# Designing a minibinder against a Vibrio antitoxin domain protein

The target is the antitoxin Xre/MbcA/ParS-like toxin-binding domain-containing protein from Vibrio ishigakensis.

Target sequence: MQSQLDKSIQILSTWGANASQVEAILTSEFIQSELETRTKHIIAIQECLELLFSEQKRRVEFMAKKNKSALFPTKKPLEIISSGSLHDLEEVHAKVRSMVCI

Starting binder: MSLFQQLALIVRRIGRATGEERVRLMEERVAKLKEAMEDIRRHPERYGLPDVPEMLRFLDRKVKLRTRDLEIDKEFTARGEPPPQ

Computed backbone of the complex, before any changes:
């Protein structure tokens, strides 16, 4: 069975994150509760993308592109979460979820 | 502010509203969804969307869903009852 952590790493890699970016987001130095929070956000973002786009290549494109007229006008979503900041991860999650909830 | 950002704000306001104010906001949401579809059709390049036709189908489903939600909420509000969740 794939753990929540393993699933999150696979999701990040699918979006195009390299090993350094994955480590910044999900470092083993975080305590268990922090890792659980981060993995829940990553999985939830992917679930939102699955509601928005039927094909994985479109979900990857969404994460990899700026959207000047929408919620990500200056940085692509993958770049934002790669800061390693929990706040940035939460912000991307909230923005993607807001698209689902319209 | 983009139309998607405006829609996100309307959704939050609906969650805090009751009665006639909630109905008015739900009407505004349906109108904004239709406006977003029209703007995407006229200027698809503005949105950086990975699949414009798929997004238009998604928004069309949302228009239909939120129109039904609005009609339900109107009926309960006219009877002085809270709408179902």
């Amino acid at each position: 069975m794939q753990s929540q952590l393993d699933k999150s790493i696979q999701i990040l890699s699918t979006w195009g994150a390299n090993a350094s970016q994955v480590e910044a987001i999900l470092t083993s130095e975080f305590i268990q509760s922090e890792l659980e929070t981060r993995t829940k956000h990553i999985i939830a973002i992917q679930e939102c993308l699955e509601l928005l786009f039927s094909e994985q290549k479109r979900r990857v494109e969404f994460m990899a592109k700026k959207n000047k007229s929408a919620l990500f006008p200056t940085k692509k979503p993958l770049e934002i979460i790669s800061s390693g900041s929990l706040h940035d991860l939460e912000e991307v999650h909230a923005k993607v979820r807001s698209m689902v909830c319209i | 502010m983009s139309l998607f950002q405006q829609l996100a704000l309307i959704v939050r306001r609906i969650g805090r509203a009751t009665g006639e104010e909630r109905v008015r906001l739900m009407e505004e949401r349906v109108a904004k969804l239709k406006e977003a579809m029209e703007d995407i059709r006229r200027h698809p390049e503005r949105y950086g969307l990975p699949d414009v036709p798929e997004m238009l189908r998604f928004l069309d489903r949302k228009v239909k869903l939120r129109t039904r939600d609005l009609e339900i909420d109107k009926e309960f509000t006219a009877r002085g009852e809270p709408p179902p969740q």

All structures and binding outcomes here are computational estimates, and none has been measured.

## Helix 3 and the binder's N-terminus

Round 1. What does E54R, in the binder's third helix, do to the starting design?

Prediction: The mutation greatly diminishes binding. E54 rests against target F53 and S54 and hydrogen-bonds to S54, including its backbone. With arginine, no reliable complex emerges. A long, positive side chain probably cannot replace glutamate as a hydrogen-bond acceptor.

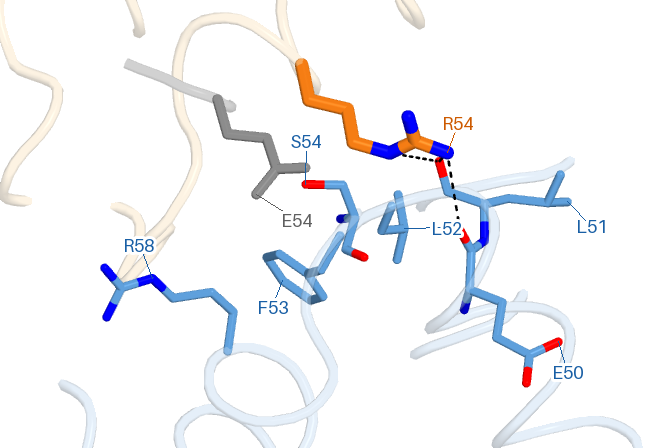
E54R near target F53, S54 and R58, with the old side chain gray, the new one orange and target residues blue. In every panel, a dashed line is a polar contact in that particular model; some don't hold up in repeat predictions, and the text doesn't count them.

Round 2. How does R66I fare, farther along that helix?

Prediction: Binding falls sharply. R66 hydrogen-bonds to the backbone of C101 and I102, where the target chain ends. Isoleucine's side chain cannot make these bonds, a likely reason the variant has no dependable placement.

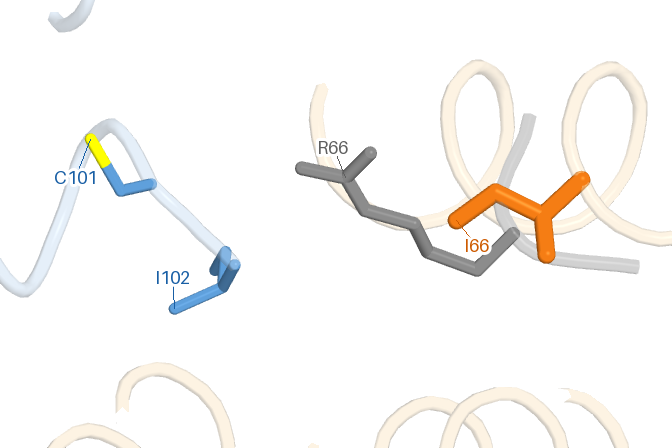
R66I beside target C101 and I102.

Round 3. What follows from S2N/A36L, in the opening loop and helix 2?

Prediction: The pair greatly boosts binding and becomes the running best. S2 hydrogen-bonds to the backbone of target S69, whereas N2 bonds to and lies against A70. L36 grazes target I102, where alanine had no lasting contact. Binder F4 gains target L71 and M99, and binder R46 bonds with A70, although binder F58 loses I102. Neither mutation can be credited alone.

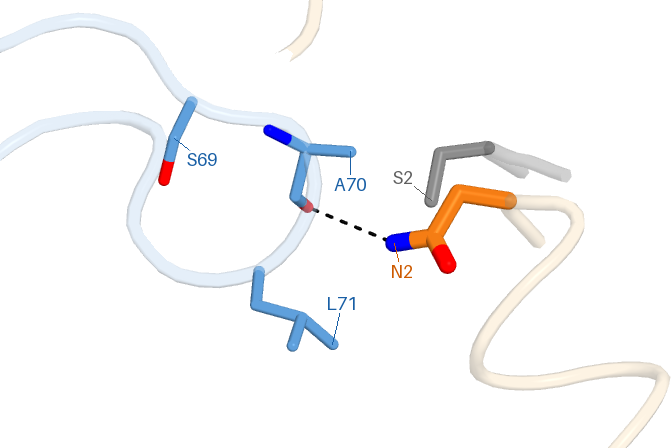
S2N beside target S69, A70 and L71.

## Helix 2 and the loop that follows

Round 4. What happens with two tyrosines, L33Y/G48Y?

Prediction: Binding is strongly diminished, and the binder's position becomes uncertain. In the running best, L33 sits against target I102, while loop residue G48 skims target K66 through S69. A bulky ring could crowd either site, and the loop may need glycine's flexibility.

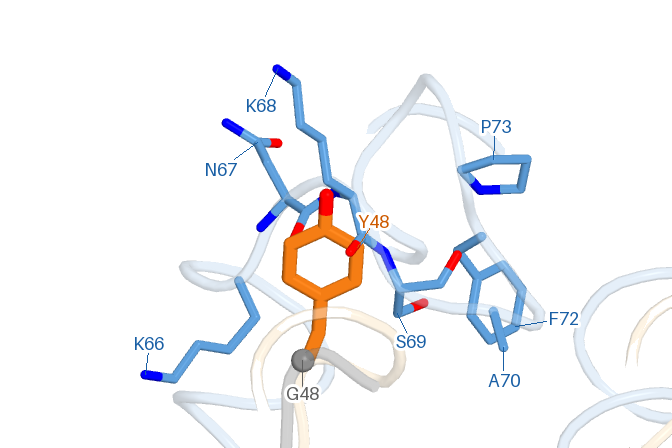
G48Y near target K66 through A70, with the variant laid onto the earlier design's pose.

Round 5. And G48A/E54L, in the loop and helix 3?

Prediction: This pair also diminishes binding severely, leaving no trustworthy complex. Leucine cannot supply E54's side-chain hydrogen bonds to target S54, and alanine restricts the loop beside target K66 through S69. The first explanation agrees with E54R, but the two effects are not separated.

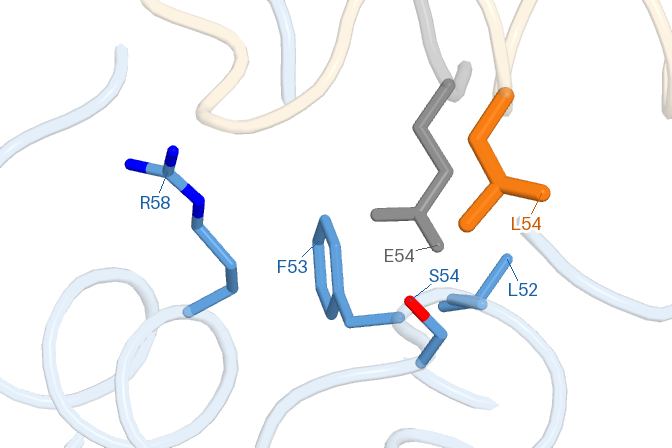
E54L near target F53, S54 and R58.

Round 6. Does the conservative mutation L33I matter?

Prediction: It boosts binding and is carried forward. Isoleucine only brushes target I102, which leucine pressed against, and binder F4 loses I102 too. The contacts do not explain the gain.

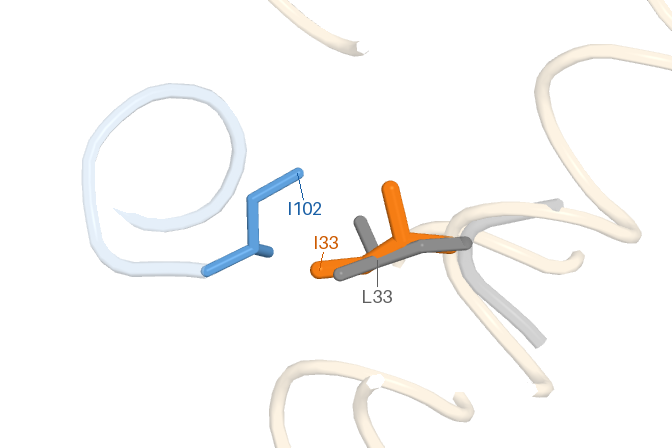
L33I beside target I102.

## Helix 1 and the residues around position 50

Round 7. What does Q5H do in the first helix?

Prediction: Binding is essentially unchanged, so Q5 stays. Glutamine only grazes target L71 at this stage, and histidine makes no lasting contact. There seems to be little to lose here.

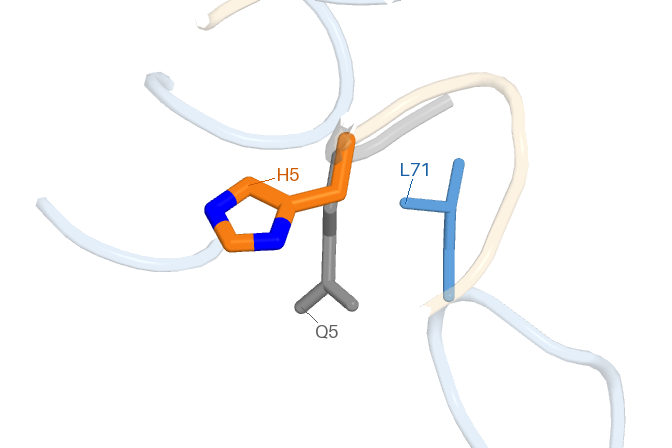
Q5H near target L71.

Round 8. What comes of R46G, in the loop before helix 3?

Prediction: Binding is diminished. R46 shares a backbone-to-backbone hydrogen bond with target A70, while G46 merely skims target K68. Glycine has the same backbone atoms, but its flexibility may let the loop drift. A side chain can thus matter to a bond it does not itself make.

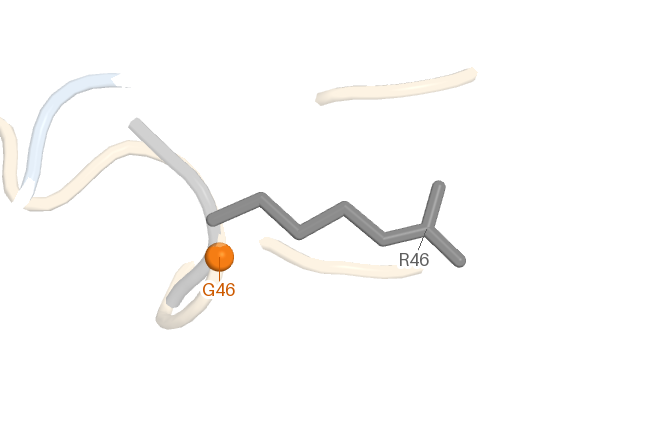
R46G, with no target residue close enough to be drawn.

Round 9. How does D51E/F58I turn out, with one mutation in the loop and one in helix 3?

Prediction: Binding drops steeply, and no convincing complex forms. D51 makes a salt bridge with target R58, and binder F58 lies against target L52. Glutamate keeps the charge but adds length, while isoleucine gives up the broad ring. Either could spoil the fit, even though each stays in its chemical class.

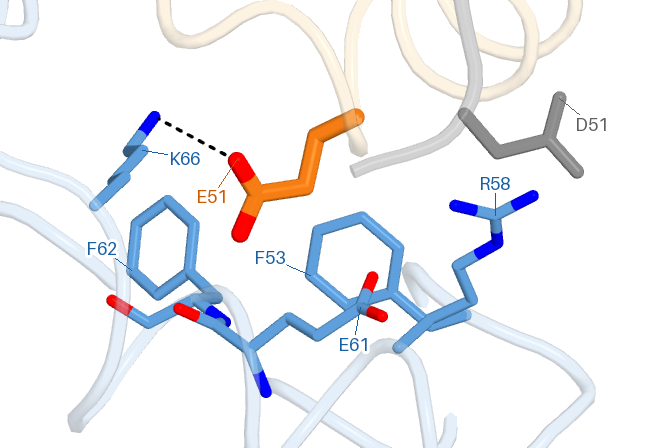
D51E near target F53, R58, E61 and F62.

Round 10. What does F4Y bring to helix 1?

Prediction: The added hydroxyl boosts binding, giving a new running best. Both rings nestle against target L71 and M99. The gains appear elsewhere: binder I33 and R66 settle against target I102, and binder M55 reaches target L52. This suggests a subtle reseating of the binder.

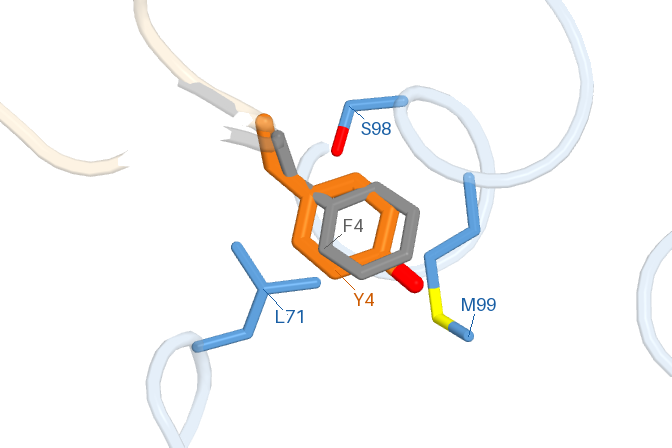
F4Y beside target L71, S98 and M99.

Round 11. What about a negative charge next door, Q5D?

Prediction: Binding holds about level, and the mutation is not kept. Q5 has no persistent partner in this design, and D5 only brushes target L71, a hydrophobic residue with nothing to offer a charge.

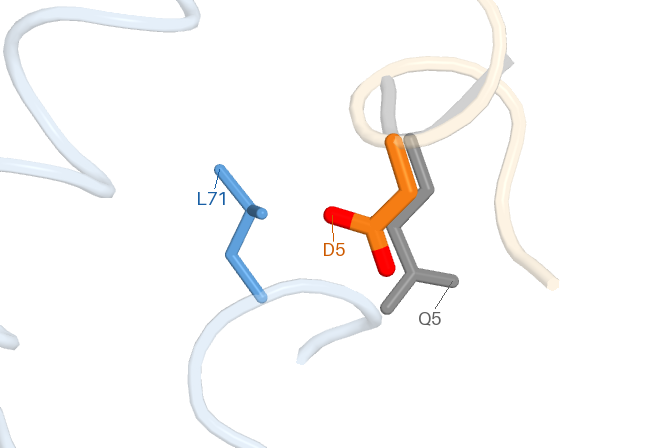
Q5D near target L71.

Round 12. Where does N2G/Y47F, altering two loops, leave the design?

Prediction: Together the mutations diminish binding. G2 loses both the hydrogen bond and the close contact that N2 makes with target A70. Y47 grazes target S69, and F47 grazes K68 and S69. Losing the hold on A70 is the more visible explanation, though the missing hydroxyl may contribute.

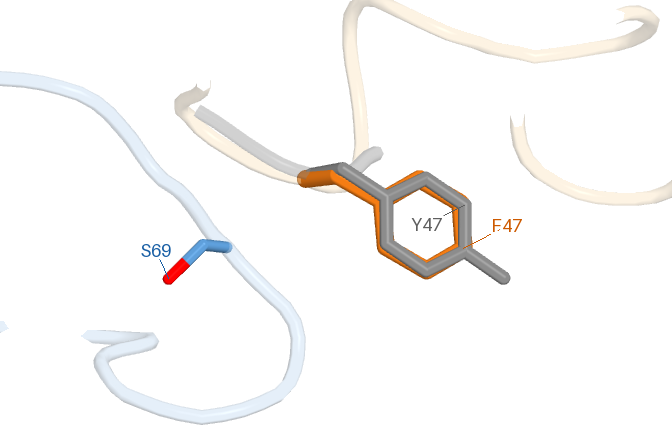
Y47F beside target S69.

Round 13. What happens when Y4F/Q5D changes these neighbors in helix 1 together?

Prediction: The combination boosts binding and takes over as the running best. F4 keeps target L71 and M99, and the previously unengaged position 5 now forms a salt bridge with target K95. Binder Y47 gains target A70 and L71, and binder R66 gains a bond to the C101 backbone, while the three contacts added in round 10 disappear.

Context evidently matters: tyrosine helped beside Q5, and D5 made no clear difference beside Y4. Phenylalanine may seat the helix so that aspartate can reach the lysine.

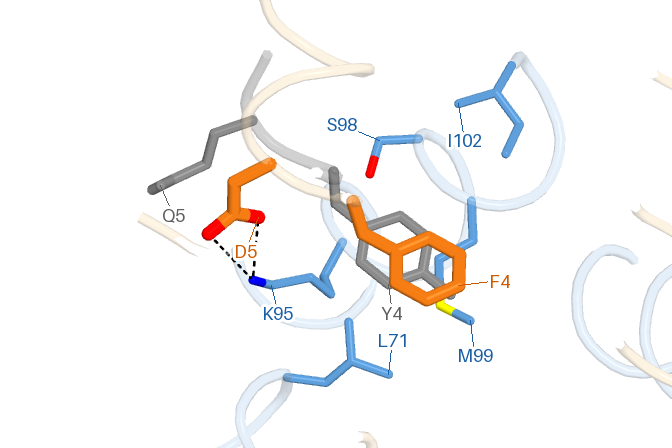
Y4F/Q5D near target L71, K95 and M99.

## Helix 3 and its surroundings

Round 14. How does the binder respond to Y47L/R66D, in the loop and helix 3?

Prediction: Binding is heavily diminished, with no reliable placement. Leucine replaces the ring lying against target A70 and L71. Aspartate cannot donate R66's hydrogen bonds to the backbone of target C101 and I102, and may be repelled by the chain's terminal carboxylate. Both mutations are plausible causes.

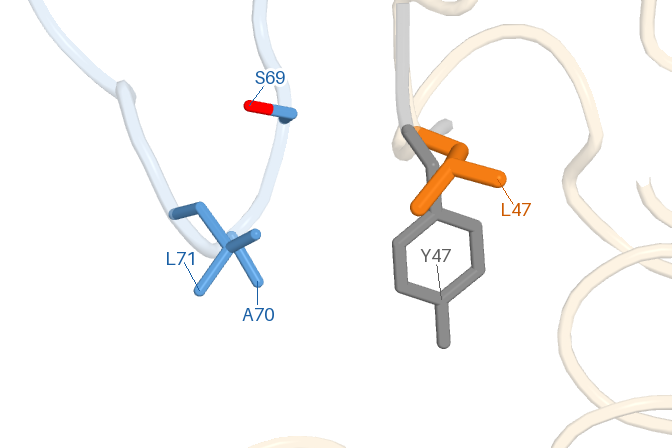
Y47L beside target S69, A70 and L71.

Round 15. What is the effect of L59K in helix 3?

Prediction: Lysine diminishes binding drastically. L59 makes a hydrophobic contact with target I102, and the variant cannot be placed with confidence. Putting a charge into this nonpolar contact is probably costly.

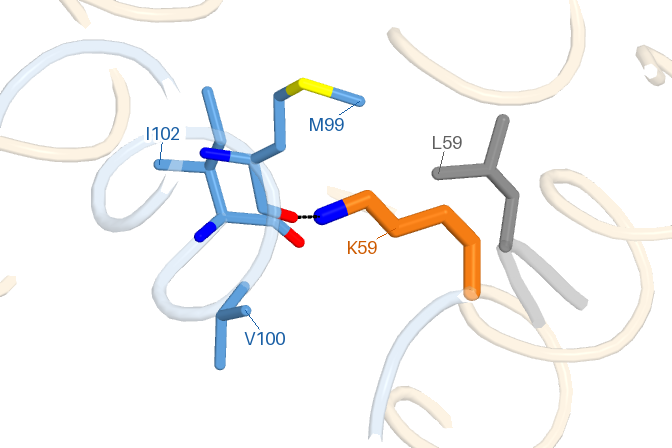
L59K near target M99, V100 and I102.

Round 16. What do we get from R12Y/T67A, in helices 1 and 3?

Prediction: Binding stays much the same, and the running best stands. Neither position engages the target consistently before or after, which likely explains the tolerance.

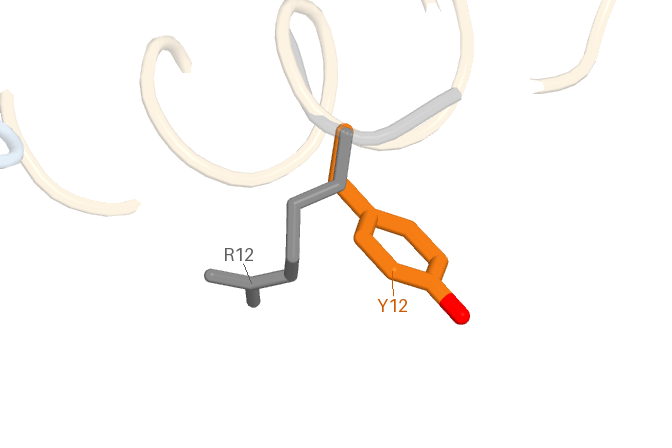
R12Y, with no target residue near enough to be drawn.

Round 17. How does the loop mutation L49S play out?

Prediction: A large loss of binding follows. L49 lightly touches target K66, L71 and M99, while serine retains only K66. Binder D5 loses its bridge to K95, Y47 leaves L71, and P50 leaves F53. New contacts, including binder D51 with target F53 and binder F58 with target M99, do not compensate. Leucine may brace the loop, doing more than its light contacts suggest.

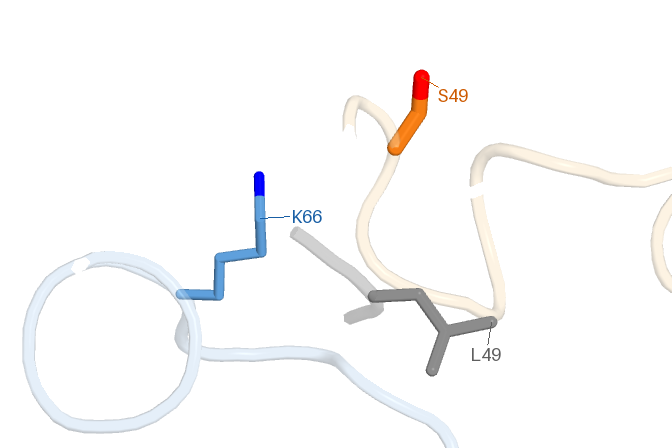
L49S near target K66, with the old binder laid onto the new pose.

Round 18. What does R66G do in helix 3?

Prediction: Glycine diminishes binding. The hydrogen bonds to target C101 and I102 vanish, although binder R29 picks up one to the I102 backbone. That partial substitute may explain why the loss is milder than with R66I, though that mutation was made in an earlier design.

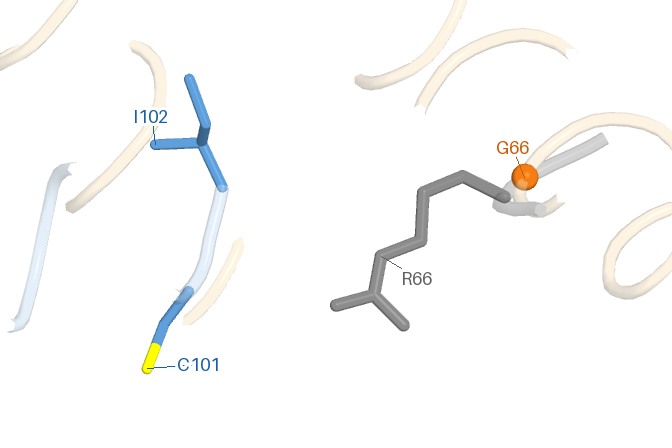
R66G beside target C101 and I102.

## What this target wants from a binder

The best design overall comes from round 13 and carries S2N/Q5D/L33I/A36L, with F4 restored. Its modelled interface is confident, and it is predicted to bind far better than the starting design.

Final binder: MNLFDQLALIVRRIGRATGEERVRLMEERVAKIKELMEDIRRHPERYGLPDVPEMLRFLDRKVKLRTRDLEIDKEFTARGEPPPQ

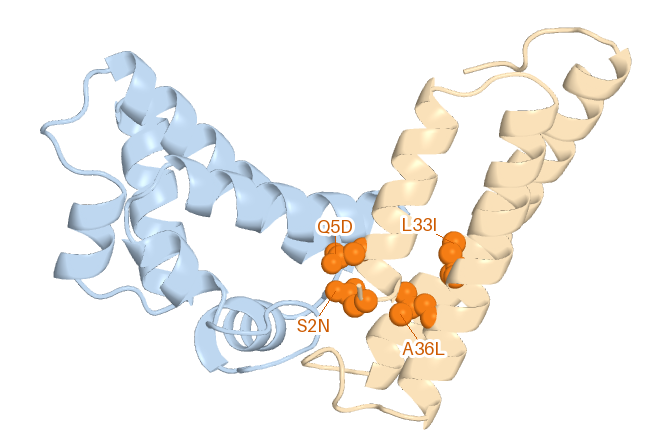
The final complex, with the target pale blue, the binder pale orange and side chains that differ from the start shown as orange spheres.

Around target A70, L71 and M99, the predictions favor hydrogen bonds from N2 and the R46 backbone, aromatic rings at binder positions 4 and 47, and a supporting leucine at 49. Aspartate at 5 reaches target K95 when position 4 is phenylalanine.

Along target L52 through F62, they favor keeping two acidic residues: D51 for the salt bridge to R58, and E54 for hydrogen bonds to S54. Binder P50, M55 and F58 supply nonpolar contacts, though none was tested alone.

At the target's end, they favor aliphatic side chains such as L7 and L59 against I102, with I33 nearby, while K62 and R66 donate hydrogen bonds to the backbone of V100 through I102.

The changes to avoid are a charge at binder position 59, a small polar residue at 49, glycine at 46, and the loss of E54 or R66. Replacing G48 also looks risky, although it was only ever changed alongside another residue.